# Reading a Nanobody Interface on a GatB/YqeY Domain

## The site and the starting nanobody

The most distinctive residue of this site was the methionine that begins the target chain: it lay in a loop, where a binder could reach its backbone as well as its side chain. The target was a GatB/YqeY domain-containing protein from Breoghania sp., and the binder was a nanobody. Every structure and every binding effect described here was computed; none was measured.

Target sequence: MRTRLNAALAEAVENQDKRRAATLRLMLAAINDRADSIRTQGRDGLSTEEILEILHKMVQQREISAAEYENSGQIDLAQQERDEASIILEFLPKQLDEADTEAACQAVVDELGCKGLRDMGRTMAVLRERYEGQMDFTRASCVVKSLLH

Starting nanobody sequence: QVQLVESGGGSVQAGGSLRLSCAASGYTGGINVLGWFRQAPGKEREGVAALNDISDEAYYADSVKGRFTVSLDNAKNTVYLQMNSLKPEDTALYYCAASTMVLASIDNPGEWDYWGQGTQVTVSA

This is the structural model for those sequences.
């Protein structure tokens, strides 16, 4: 992620895309600050899950701010927040739609040989491990429950 | 549609080095893990190395640890495999692979969505 963001930042600076460059700098700063914090705890780097959590929170905050600006009639500020969120979303994994979610759930059930609702916890643990940040786990829980009945 | 094209294969004496390249073309959005597999004659395809583009972490098969290095040039959409201290048992057809999963294991070939045609590496005694 940091390698990918640094390459994108260099391109944005070369193209004089100020909004994109500023957003990429904020993403790098958030990741680097977290990496520095965990280093003082004796860890060497961030996990995939931790990096995705940081970026997902940055998107959520901008979506919240955009809704607040829209509700107060500040449409230009709402659009700025959405533009920044869109830039961050370019670097997040593709979200699974309903059909892809059902296919992923079926595949994990088949792989683990799950047969009943007692296997629900084990199935959901594998789904969370593989699809963190890509899947609606509330919906996935419903799908898996249906498959294991 | 993503296409993976390997290059840099060839013949080398034991103890030598080769660098494999894999150029990705087409739509590369949503690719999160890039890696290398190999298949020796009469053997099953095995994972060699992978790079997770989210964590920037590299993973290696035990048989190649310390000898092989995987890297990525994001600007060129190219993954590399630097192979040092080559042994005759490294002789194989080497495949580039890519995954849309956020975590894909070199132990699970079914987790890999895109495959190259392979490049031959031959290591003579």
């Amino acid at each position: 992620m940091r390698t990918r963001l640094n390459a994108a930042l260099a391109e944005a600076v070369e193209n004089q895309d100020k909004r994109r460059a500023a957003t990429l700098r904020l993403m790098l700063a958030a990741i680097n600050d977290r990496a520095d914090s965990i280093r003082t705890q004796g860890r060497d780097g961030l996990s995939t899950e931790e990096i995705l959590e940081i970026l997902h929170k940055m998107v959520q905050q901008r979506e919240i701010s955009a809704a607040e600006y829209e509700n107060s009639g500040q449409i230009d500020l709402a659009q700025q927040e959405r533009d920044e969120a869109s830039i961050i979303l370019e670097f997040l994994p593709k979200q699974l739609d309903e059909a892809d979610t059902e296919a992923a759930c079926q595949a994990v059930v088949d792989e683990l040989g799950c047969k009943g609702l007692r296997d629900m916890g084990r199935t959901m643990a594998v789904l969370r491990e593989r699809y963190e940040g890509q899947m609606d786990f509330t919906r996935a829980s419903c799908v898996v429950k249906s498959l294991l009945h | 549609q993503v296409q993976l094209v390997e290059s840099g294969g060839g013949s080398v004496q034991a103890g030598g080095s080769l660098r494999l390249s894999c150029a990705a073309s087409g739509y590369t959005g949503g690719i999160n893990v890039l890696g290398w597999f190999r298949q020796a004659p009469g053997k099953e395809r095995e994972g060699v190395a992978a790079l997770n583009d989210i964590s920037d972490e590299a993973y290696y098969a035990d048989s190649v640890k310390g000898r092989f290095t995987v890297s990525l040039d994001n600007a060129k959409n190219t993954v590399y495999l630097q192979m040092n201290s080559l042994k005759p048992e490294d002789t194989a057809l080497y495949y580039c692979a890519a995954s849309t999963m956020v975590l894909a294991s070199i132990d699970n070939p079914g987790e890999w969505d895109y495959w190259g045609q392979g490049t031959q590496v031959t290591v003579s005694a």

Residues are numbered sequentially along each chain as shown, not by an antibody scheme.

In the starting model, the nanobody's CDR2 loop lay beside the target's first residues. Binder Asp53 and Ile54 each formed a backbone-to-backbone hydrogen bond with target Met1, and Ile54 also rested against target Thr48, Ile51 and Leu52. Binder Asp56 hydrogen-bonded through its side chain to the backbones of Met1, Arg2 and Thr3. On CDR3, binder Val102 touched target Pro93 and Gln134, while binder Glu111 formed a salt bridge with target Arg130.

## CDR3 beside Pro93 and Gln134

The first candidate altered the binder by p.Val102Thr and p.Leu103Lys, neighbors in CDR3. Its predicted grip on the target was tightened, and it became the incumbent. Val102 had offered only nonpolar contact with target Pro93 and Gln134. Thr102 kept those neighbors, added Leu52, and gained hydrogen bonds: its side chain to the backbone of target Glu132, and its own backbone to Gln134. Leu103 had made only light contact with target Thr48 and Glu129, whereas Lys103 lay against Thr48 and formed a salt bridge with Glu49. A positive charge facing an acidic residue probably helped, though the two mutations were not separated.

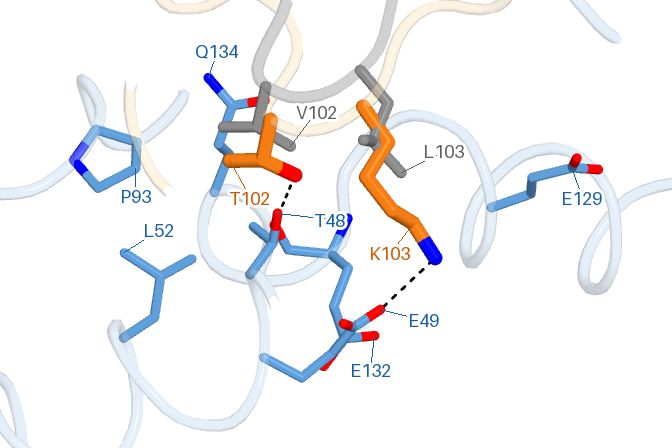
The p.Val102Thr and p.Leu103Lys mutations near target Glu49, Pro93, Glu132 and Gln134, with the old side chains in gray, the new ones in orange and the target's residues in blue. The close-ups each come from a single predicted structure, whose polar contacts are dashed; only those that persist from model to model count as bonds in the text.

The next candidate placed p.Thr102Asn in the incumbent, at the CDR3 position just changed. It was predicted to shift binding unfavorably, so Thr102 stayed. Asn102 nevertheless reproduced the contacts of Thr102: the same target neighbors, Leu52, Pro93 and Gln134, the same side-chain bond to the backbone of Glu132 and the same backbone bond to Gln134. Binder Asp56 even gained a hydrogen bond to target Thr3. The listed contacts do not explain the loss.

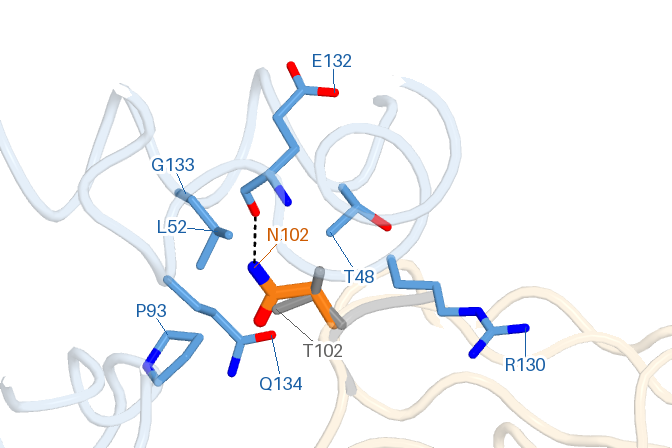
The p.Thr102Asn mutation near target Leu52, Pro93, Glu132 and Gln134.

## CDR2 beside the target's first residues

Record for p.Ile54Tyr with p.Ser55Asp, adjacent in CDR2. Predicted outcome: a large loss of affinity, leaving the incumbent in place. Ile54 had paired with target Met1 through its backbone and filled the space by Thr48, Ile51 and Leu52; Ser55 had only brushed the nearby target residues. The variant could not be placed reliably on the target, so its new contacts cannot be read. Tyrosine's larger aromatic side chain may have suited the isoleucine's place poorly, but this pair cannot assign the blame.

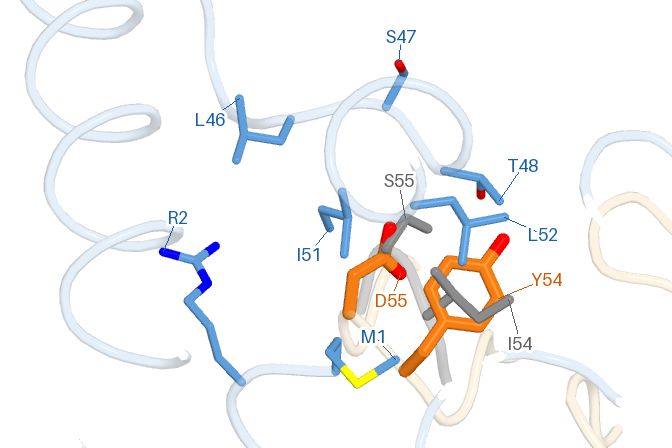
The p.Ile54Tyr and p.Ser55Asp mutations laid onto the earlier design's pose, near target Met1, Thr48, Ile51 and Leu52.

The p.Ile54Trp and p.Asp56Glu variant, again in CDR2, was modelled in complex with the target and seemed a far weaker binder. The incumbent stood. Before the change, Ile54 made the contacts just described, and the side chain of Asp56 hydrogen-bonded to the backbones of target Met1 and Arg2. No trustworthy arrangement emerged for the variant. Tryptophan is much bulkier than isoleucine, which may have contributed, while p.Asp56Glu preserved the negative charge; the pair leaves their separate effects open.

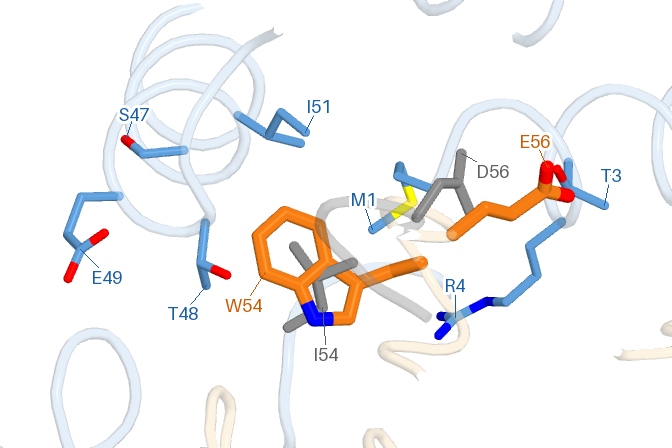
The p.Ile54Trp and p.Asp56Glu mutations laid onto the earlier design's pose, near target Met1, Thr3, Thr48 and Ile51.

When p.Ile54Tyr and p.Asp56Tyr were introduced into the incumbent, binding to the target was predicted to weaken, and the pair was not kept. This time the nanobody settled in a shifted pose. Tyr54 leaned on target Leu52, Leu92 and Pro93 and made a backbone hydrogen bond to Arg4; Tyr56 lay against Arg4. Binder Asn32 and Asp53 picked up contacts with target Lys94. In exchange, Asp53 lost its backbone pairing with Met1, Asp56's bonds to the target's backbone disappeared, and Thr102 lost its bond to the backbone of Glu132. Replacing a compact acid with a large aromatic group probably cost some of this polar anchoring.

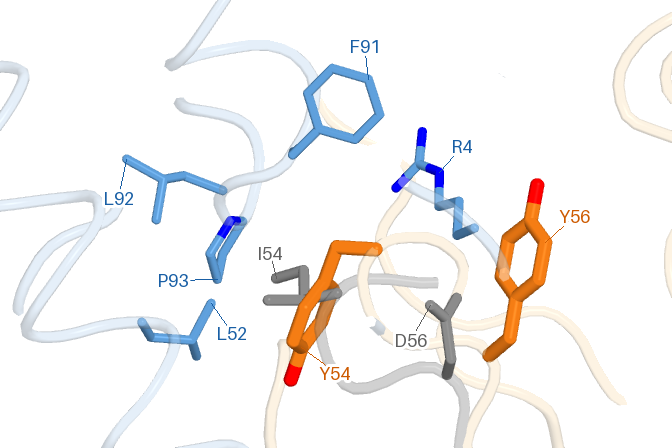
The p.Ile54Tyr and p.Asp56Tyr mutations, with the old binder laid onto the new pose, near target Arg4, Leu52, Leu92 and Pro93.

## CDR2 and CDR3 across the helix

The binder was next altered by p.Ser55Arg in CDR2 and p.Thr102Leu in CDR3. Its predicted grip was greatly loosened, and the incumbent remained. Arg55 turned a slight contact into a salt bridge with target Glu49. Leu102, however, kept only the contact with Pro93 and the backbone bond to Gln134, losing the side-chain bond to the backbone of Glu132. The pose also shifted: Asp53 and Ile54 both lost their backbone pairing with Met1, while other binder residues gained contacts with target Lys94, Pro93 and Asp97. Leucine cannot replace threonine's side-chain hydrogen bond, a likely part of the loss, though the effect of Arg55 was not isolated.

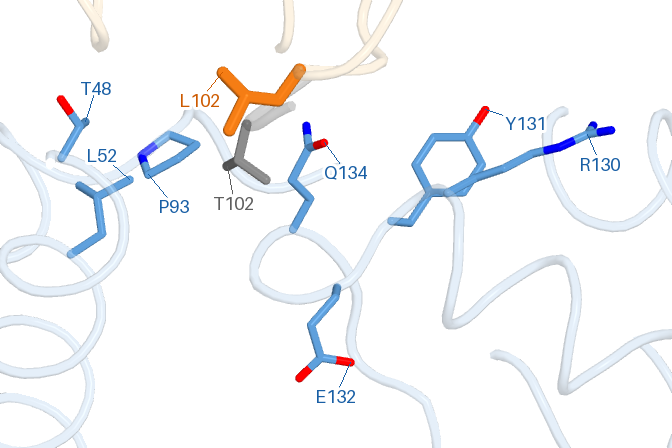
The p.Thr102Leu mutation near target Leu52, Pro93, Glu132 and Gln134.

The following candidate placed p.Asn52Gln in CDR2 and p.Glu111Asn in CDR3. Together they were predicted to shift binding favorably, and this nanobody became the new incumbent. Asn52 had hydrogen-bonded to target Thr48, which Gln52 merely grazed. At position 111, the salt bridge with target Arg130 gave way to a hydrogen bond with the same residue. Elsewhere, Ile54 reached Pro93, Asp56 bonded to Thr3, and Thr102 paired with Arg130 backbone to backbone, although it gave up its packing against Pro93 and Gln134. The changes at the mutated positions do not themselves explain the gain; these rearrangements may have contributed.

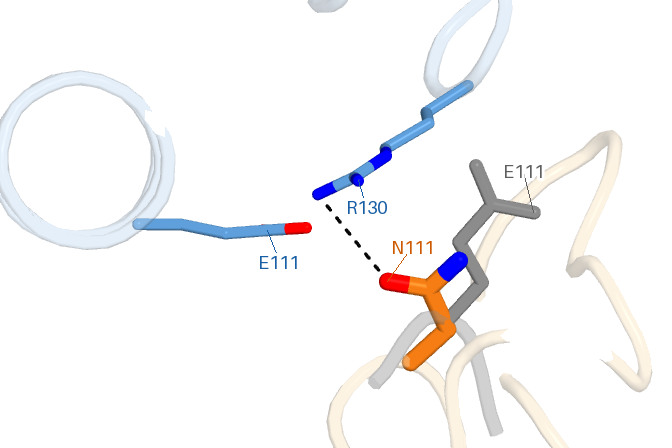
The p.Glu111Asn mutation in the binder, near target Glu111 and Arg130.

Record for p.Asn32Asp in CDR1 with p.Thr100Leu in CDR3. Predicted outcome: a large loss of affinity, so the incumbent was retained. Asn32 had made only slight contact with target Pro93 and Gln134, while Thr100 had held Gln134 through a backbone hydrogen bond. The modelled complex was too uncertain to show what replaced them. No contact-based reason can be given, nor can either mutation be singled out.

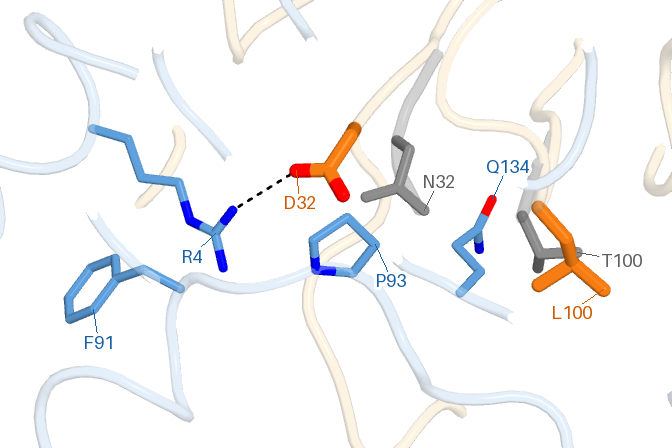
The p.Asn32Asp and p.Thr100Leu mutations near target Arg4, Phe91, Pro93 and Gln134.

## The Met1 and Arg4 edge

The p.Gly30Leu and p.Ile54Leu variant, changed in CDR1 and CDR2 and modelled in complex with the target, seemed a weaker binder. Neither mutation was kept. Leu30 settled against target Lys94, which Gly30 had only grazed. Leu54 preserved the backbone pairing with Met1 and the contacts with Thr48, Leu52 and Pro93, but lost Ile51. Binder Lys103 also lost a salt bridge with target Glu129. The lost contacts may account for the result, though the two mutations came together.

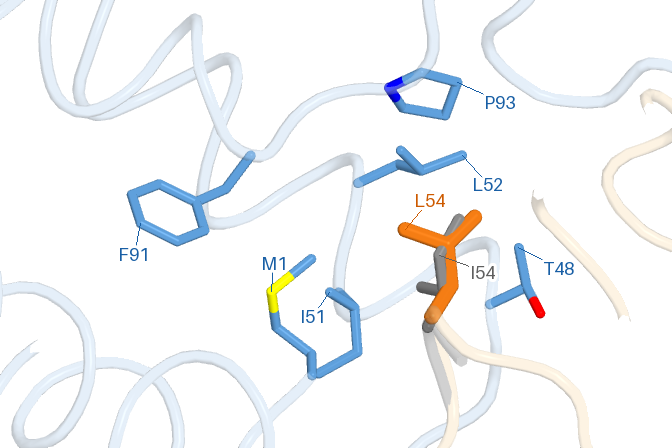
The p.Ile54Leu mutation near target Met1, Thr48, Ile51, Leu52 and Pro93.

When p.Asp56Glu alone was introduced into the incumbent's CDR2, predicted binding was left essentially unchanged, and the incumbent kept Asp56. Glu56 made the same side-chain hydrogen bonds as its predecessor, to the backbones of target Met1, Arg2 and Thr3 and to Thr3's side chain. Aspartate and glutamate share a negative charge and differ modestly in length, which probably explains the tolerance. At a distance, Lys103 lost its salt bridge with Glu129 and Asn111 its bond to Arg130, without a clear predicted penalty.

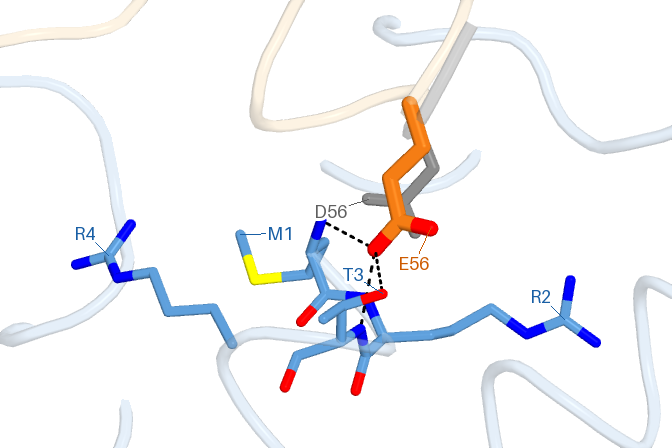
The p.Asp56Glu mutation near target Met1, Arg2, Thr3 and Arg4.

The binder was then altered by p.Asp53Gly in CDR2 and p.Asn108Gly in CDR3. Its predicted grip was greatly loosened, and both original residues stayed. Asp53 had combined a backbone pairing with target Met1 and a salt bridge with target Arg4; Gly53 kept only the first. Asn108 had hydrogen-bonded to target Glu111, and Gly108 held no lasting contact. Glycine has no side chain to supply either interaction, a plausible reason for the loss, although the shares of the two positions are unknown.

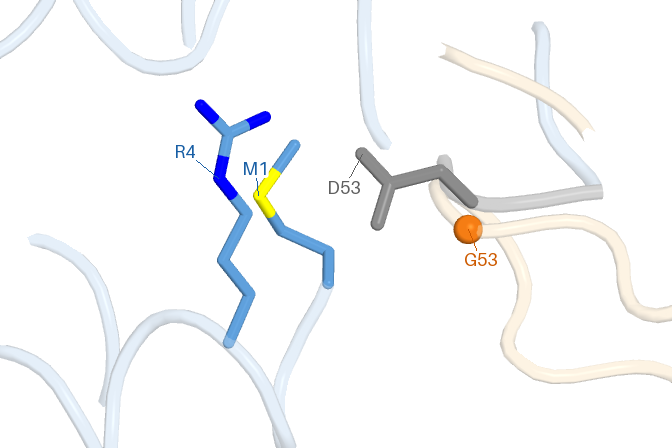
The p.Asp53Gly mutation near target Met1 and Arg4.

Another candidate placed p.Ser55Asp, by itself, in the incumbent's CDR2. It was predicted to shift binding favorably and became the incumbent. Ser55 had lightly touched target Leu46, Thr48 and Ile51; Asp55 made a hydrogen bond to Thr48. That added polar contact probably helped. The same mutation had appeared earlier beside p.Ile54Tyr with a poor predicted result, so aspartate at 55 was not unfavorable in every context.

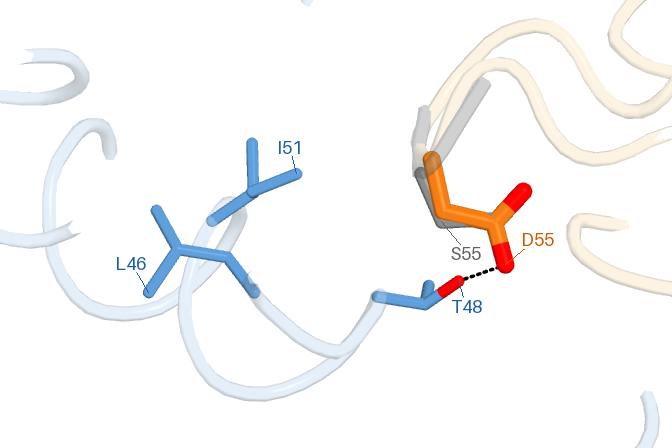
The p.Ser55Asp mutation near target Leu46, Thr48 and Ile51.

Record for p.Ile54Met, at the CDR2 position next door. Predicted outcome: a large loss of affinity, and Ile54 remained. Yet Met54 kept the backbone pairing with Met1 and all of isoleucine's neighbors, Thr48, Ile51, Leu52 and Pro93, while adding contact with Met1's side of the site. Binder Gln52 also gained a hydrogen bond to Thr48. The contact list therefore offers no explanation for the drop.

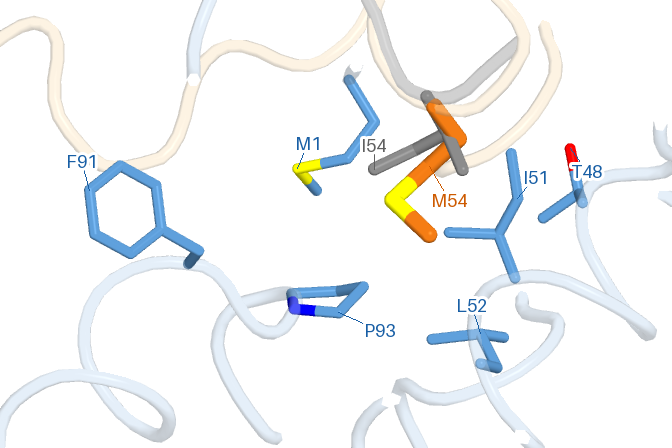
The p.Ile54Met mutation near target Met1, Thr48, Ile51, Leu52 and Pro93.

## CDR3 around Arg130

The p.Thr102Arg variant, changed in CDR3 and modelled in complex with the target, seemed a far weaker binder, so the incumbent was unchanged. Thr102 had been richly engaged: it paired with target Arg130 backbone to backbone, touched Glu132 and bonded to its backbone, and hydrogen-bonded to Gln134 through both backbone and side chain. The arginine variant had no dependable pose to compare. Its much larger, charged side chain may not have suited this closely contacted position.

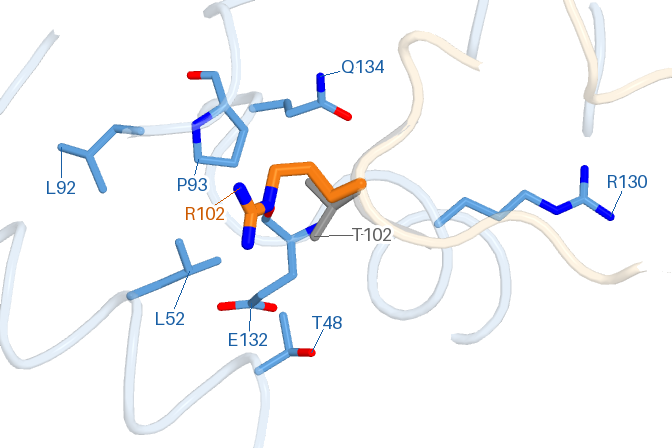
The p.Thr102Arg mutation laid onto the earlier design's pose, near target Pro93, Arg130, Glu132 and Gln134.

When p.Ile54Met in CDR2 and p.Asn111Gln in CDR3 were introduced together, binding was predicted to weaken greatly, and the incumbent held. Ile54 had made its usual contacts with Met1 and the helix, and Asn111 had hydrogen-bonded to target Arg130. The variant's placement was too doubtful to interpret. Since p.Ile54Met alone had already brought a large predicted loss in this same incumbent, the contribution of Gln111 cannot be judged.

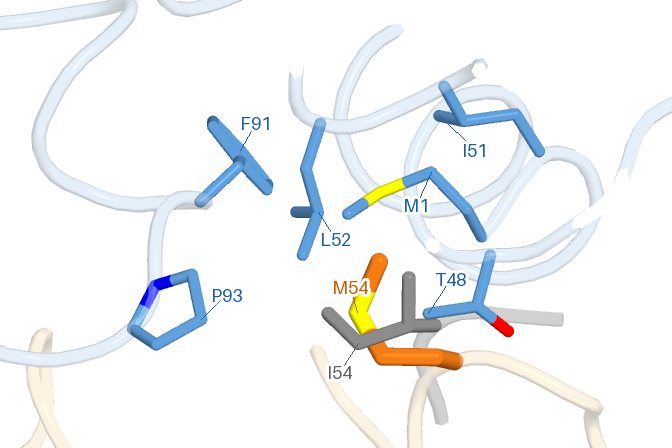
The p.Ile54Met mutation, from the candidate that also carried p.Asn111Gln, near target Met1, Thr48, Ile51, Leu52 and Pro93.

A further candidate altered the binder by p.Asp53Asn in CDR2 and p.Asn111Asp in CDR3. Its predicted grip was greatly loosened, and neither mutation was carried forward. Asn53 kept the backbone pairing with Met1 and stayed against Arg4, but the salt bridge was gone. Asp111 replaced a hydrogen bond to target Arg130 with a salt bridge, and Thr102 touched Tyr131. Neutralizing the charge opposite Arg4 may have hurt, but the pair does not prove it; the new salt bridge at 111 did not rescue the variant.

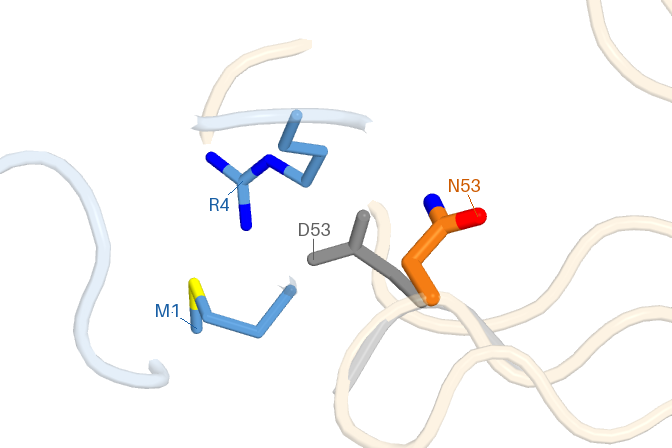
The p.Asp53Asn mutation near target Met1 and Arg4.

## The resulting complex

The overall best was the incumbent created by p.Ser55Asp. It also carried p.Val102Thr, p.Leu103Lys, p.Asn52Gln and p.Glu111Asn, and it was predicted to bind far more strongly than the starting nanobody.

Final nanobody sequence: QVQLVESGGGSVQAGGSLRLSCAASGYTGGINVLGWFRQAPGKEREGVAALQDIDDEAYYADSVKGRFTVSLDNAKNTVYLQMNSLKPEDTALYYCAASTMTKASIDNPGNWDYWGQGTQVTVSA

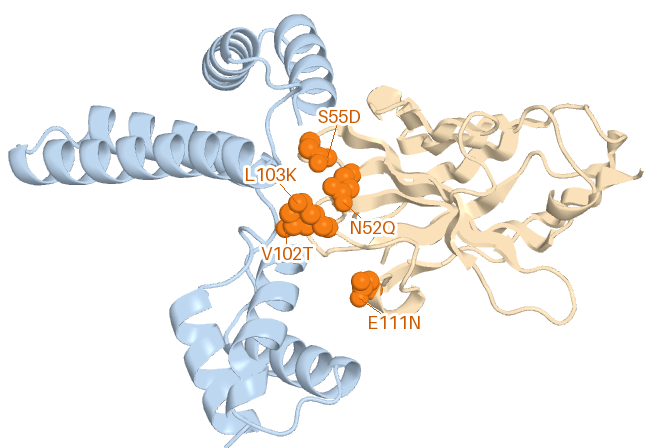
The whole final complex, with the target in pale blue, the binder in pale orange and the side chains that differ from the start as orange spheres.

## What this target wants from a binder

The predictions favor a CDR2 that holds the target's first residues with both backbone and acidic side chains. Asp53 paired with Met1 and faced Arg4; both replacements came with large predicted losses, though always beside another mutation. At 56, an acid reaching the backbones of Met1 to Thr3 looked suitable: glutamate alone was tolerated, while tyrosine appeared only in a weaker pair. Asp55 gained support on its own, through Thr48.

Position 54 favored isoleucine. Tyrosine, tryptophan, leucine and methionine all accompanied predicted losses, but only methionine was tested alone, so similar greasy side chains should not be assumed interchangeable.

On CDR3, the predictions favored a small polar threonine at 102, near Glu132 and Gln134. Asparagine and arginine each fared worse alone, and leucine did so in a pair. Lysine at 103 suited the acidic Glu49 and Glu129, although its benefit was never separated from that of Thr102. Asparagine at 111 served Arg130 in the best design, but its own effect remains unresolved, as does that of Gln52. Asn108 reached target Glu111, and losing it may be costly.

The modelled advice is to keep those anchors, avoid bulky replacements at 54 and 102, and not to judge a mutation by its contacts alone: p.Thr102Asn and p.Ile54Met preserved nearly everything visible and were still predicted to bind less well.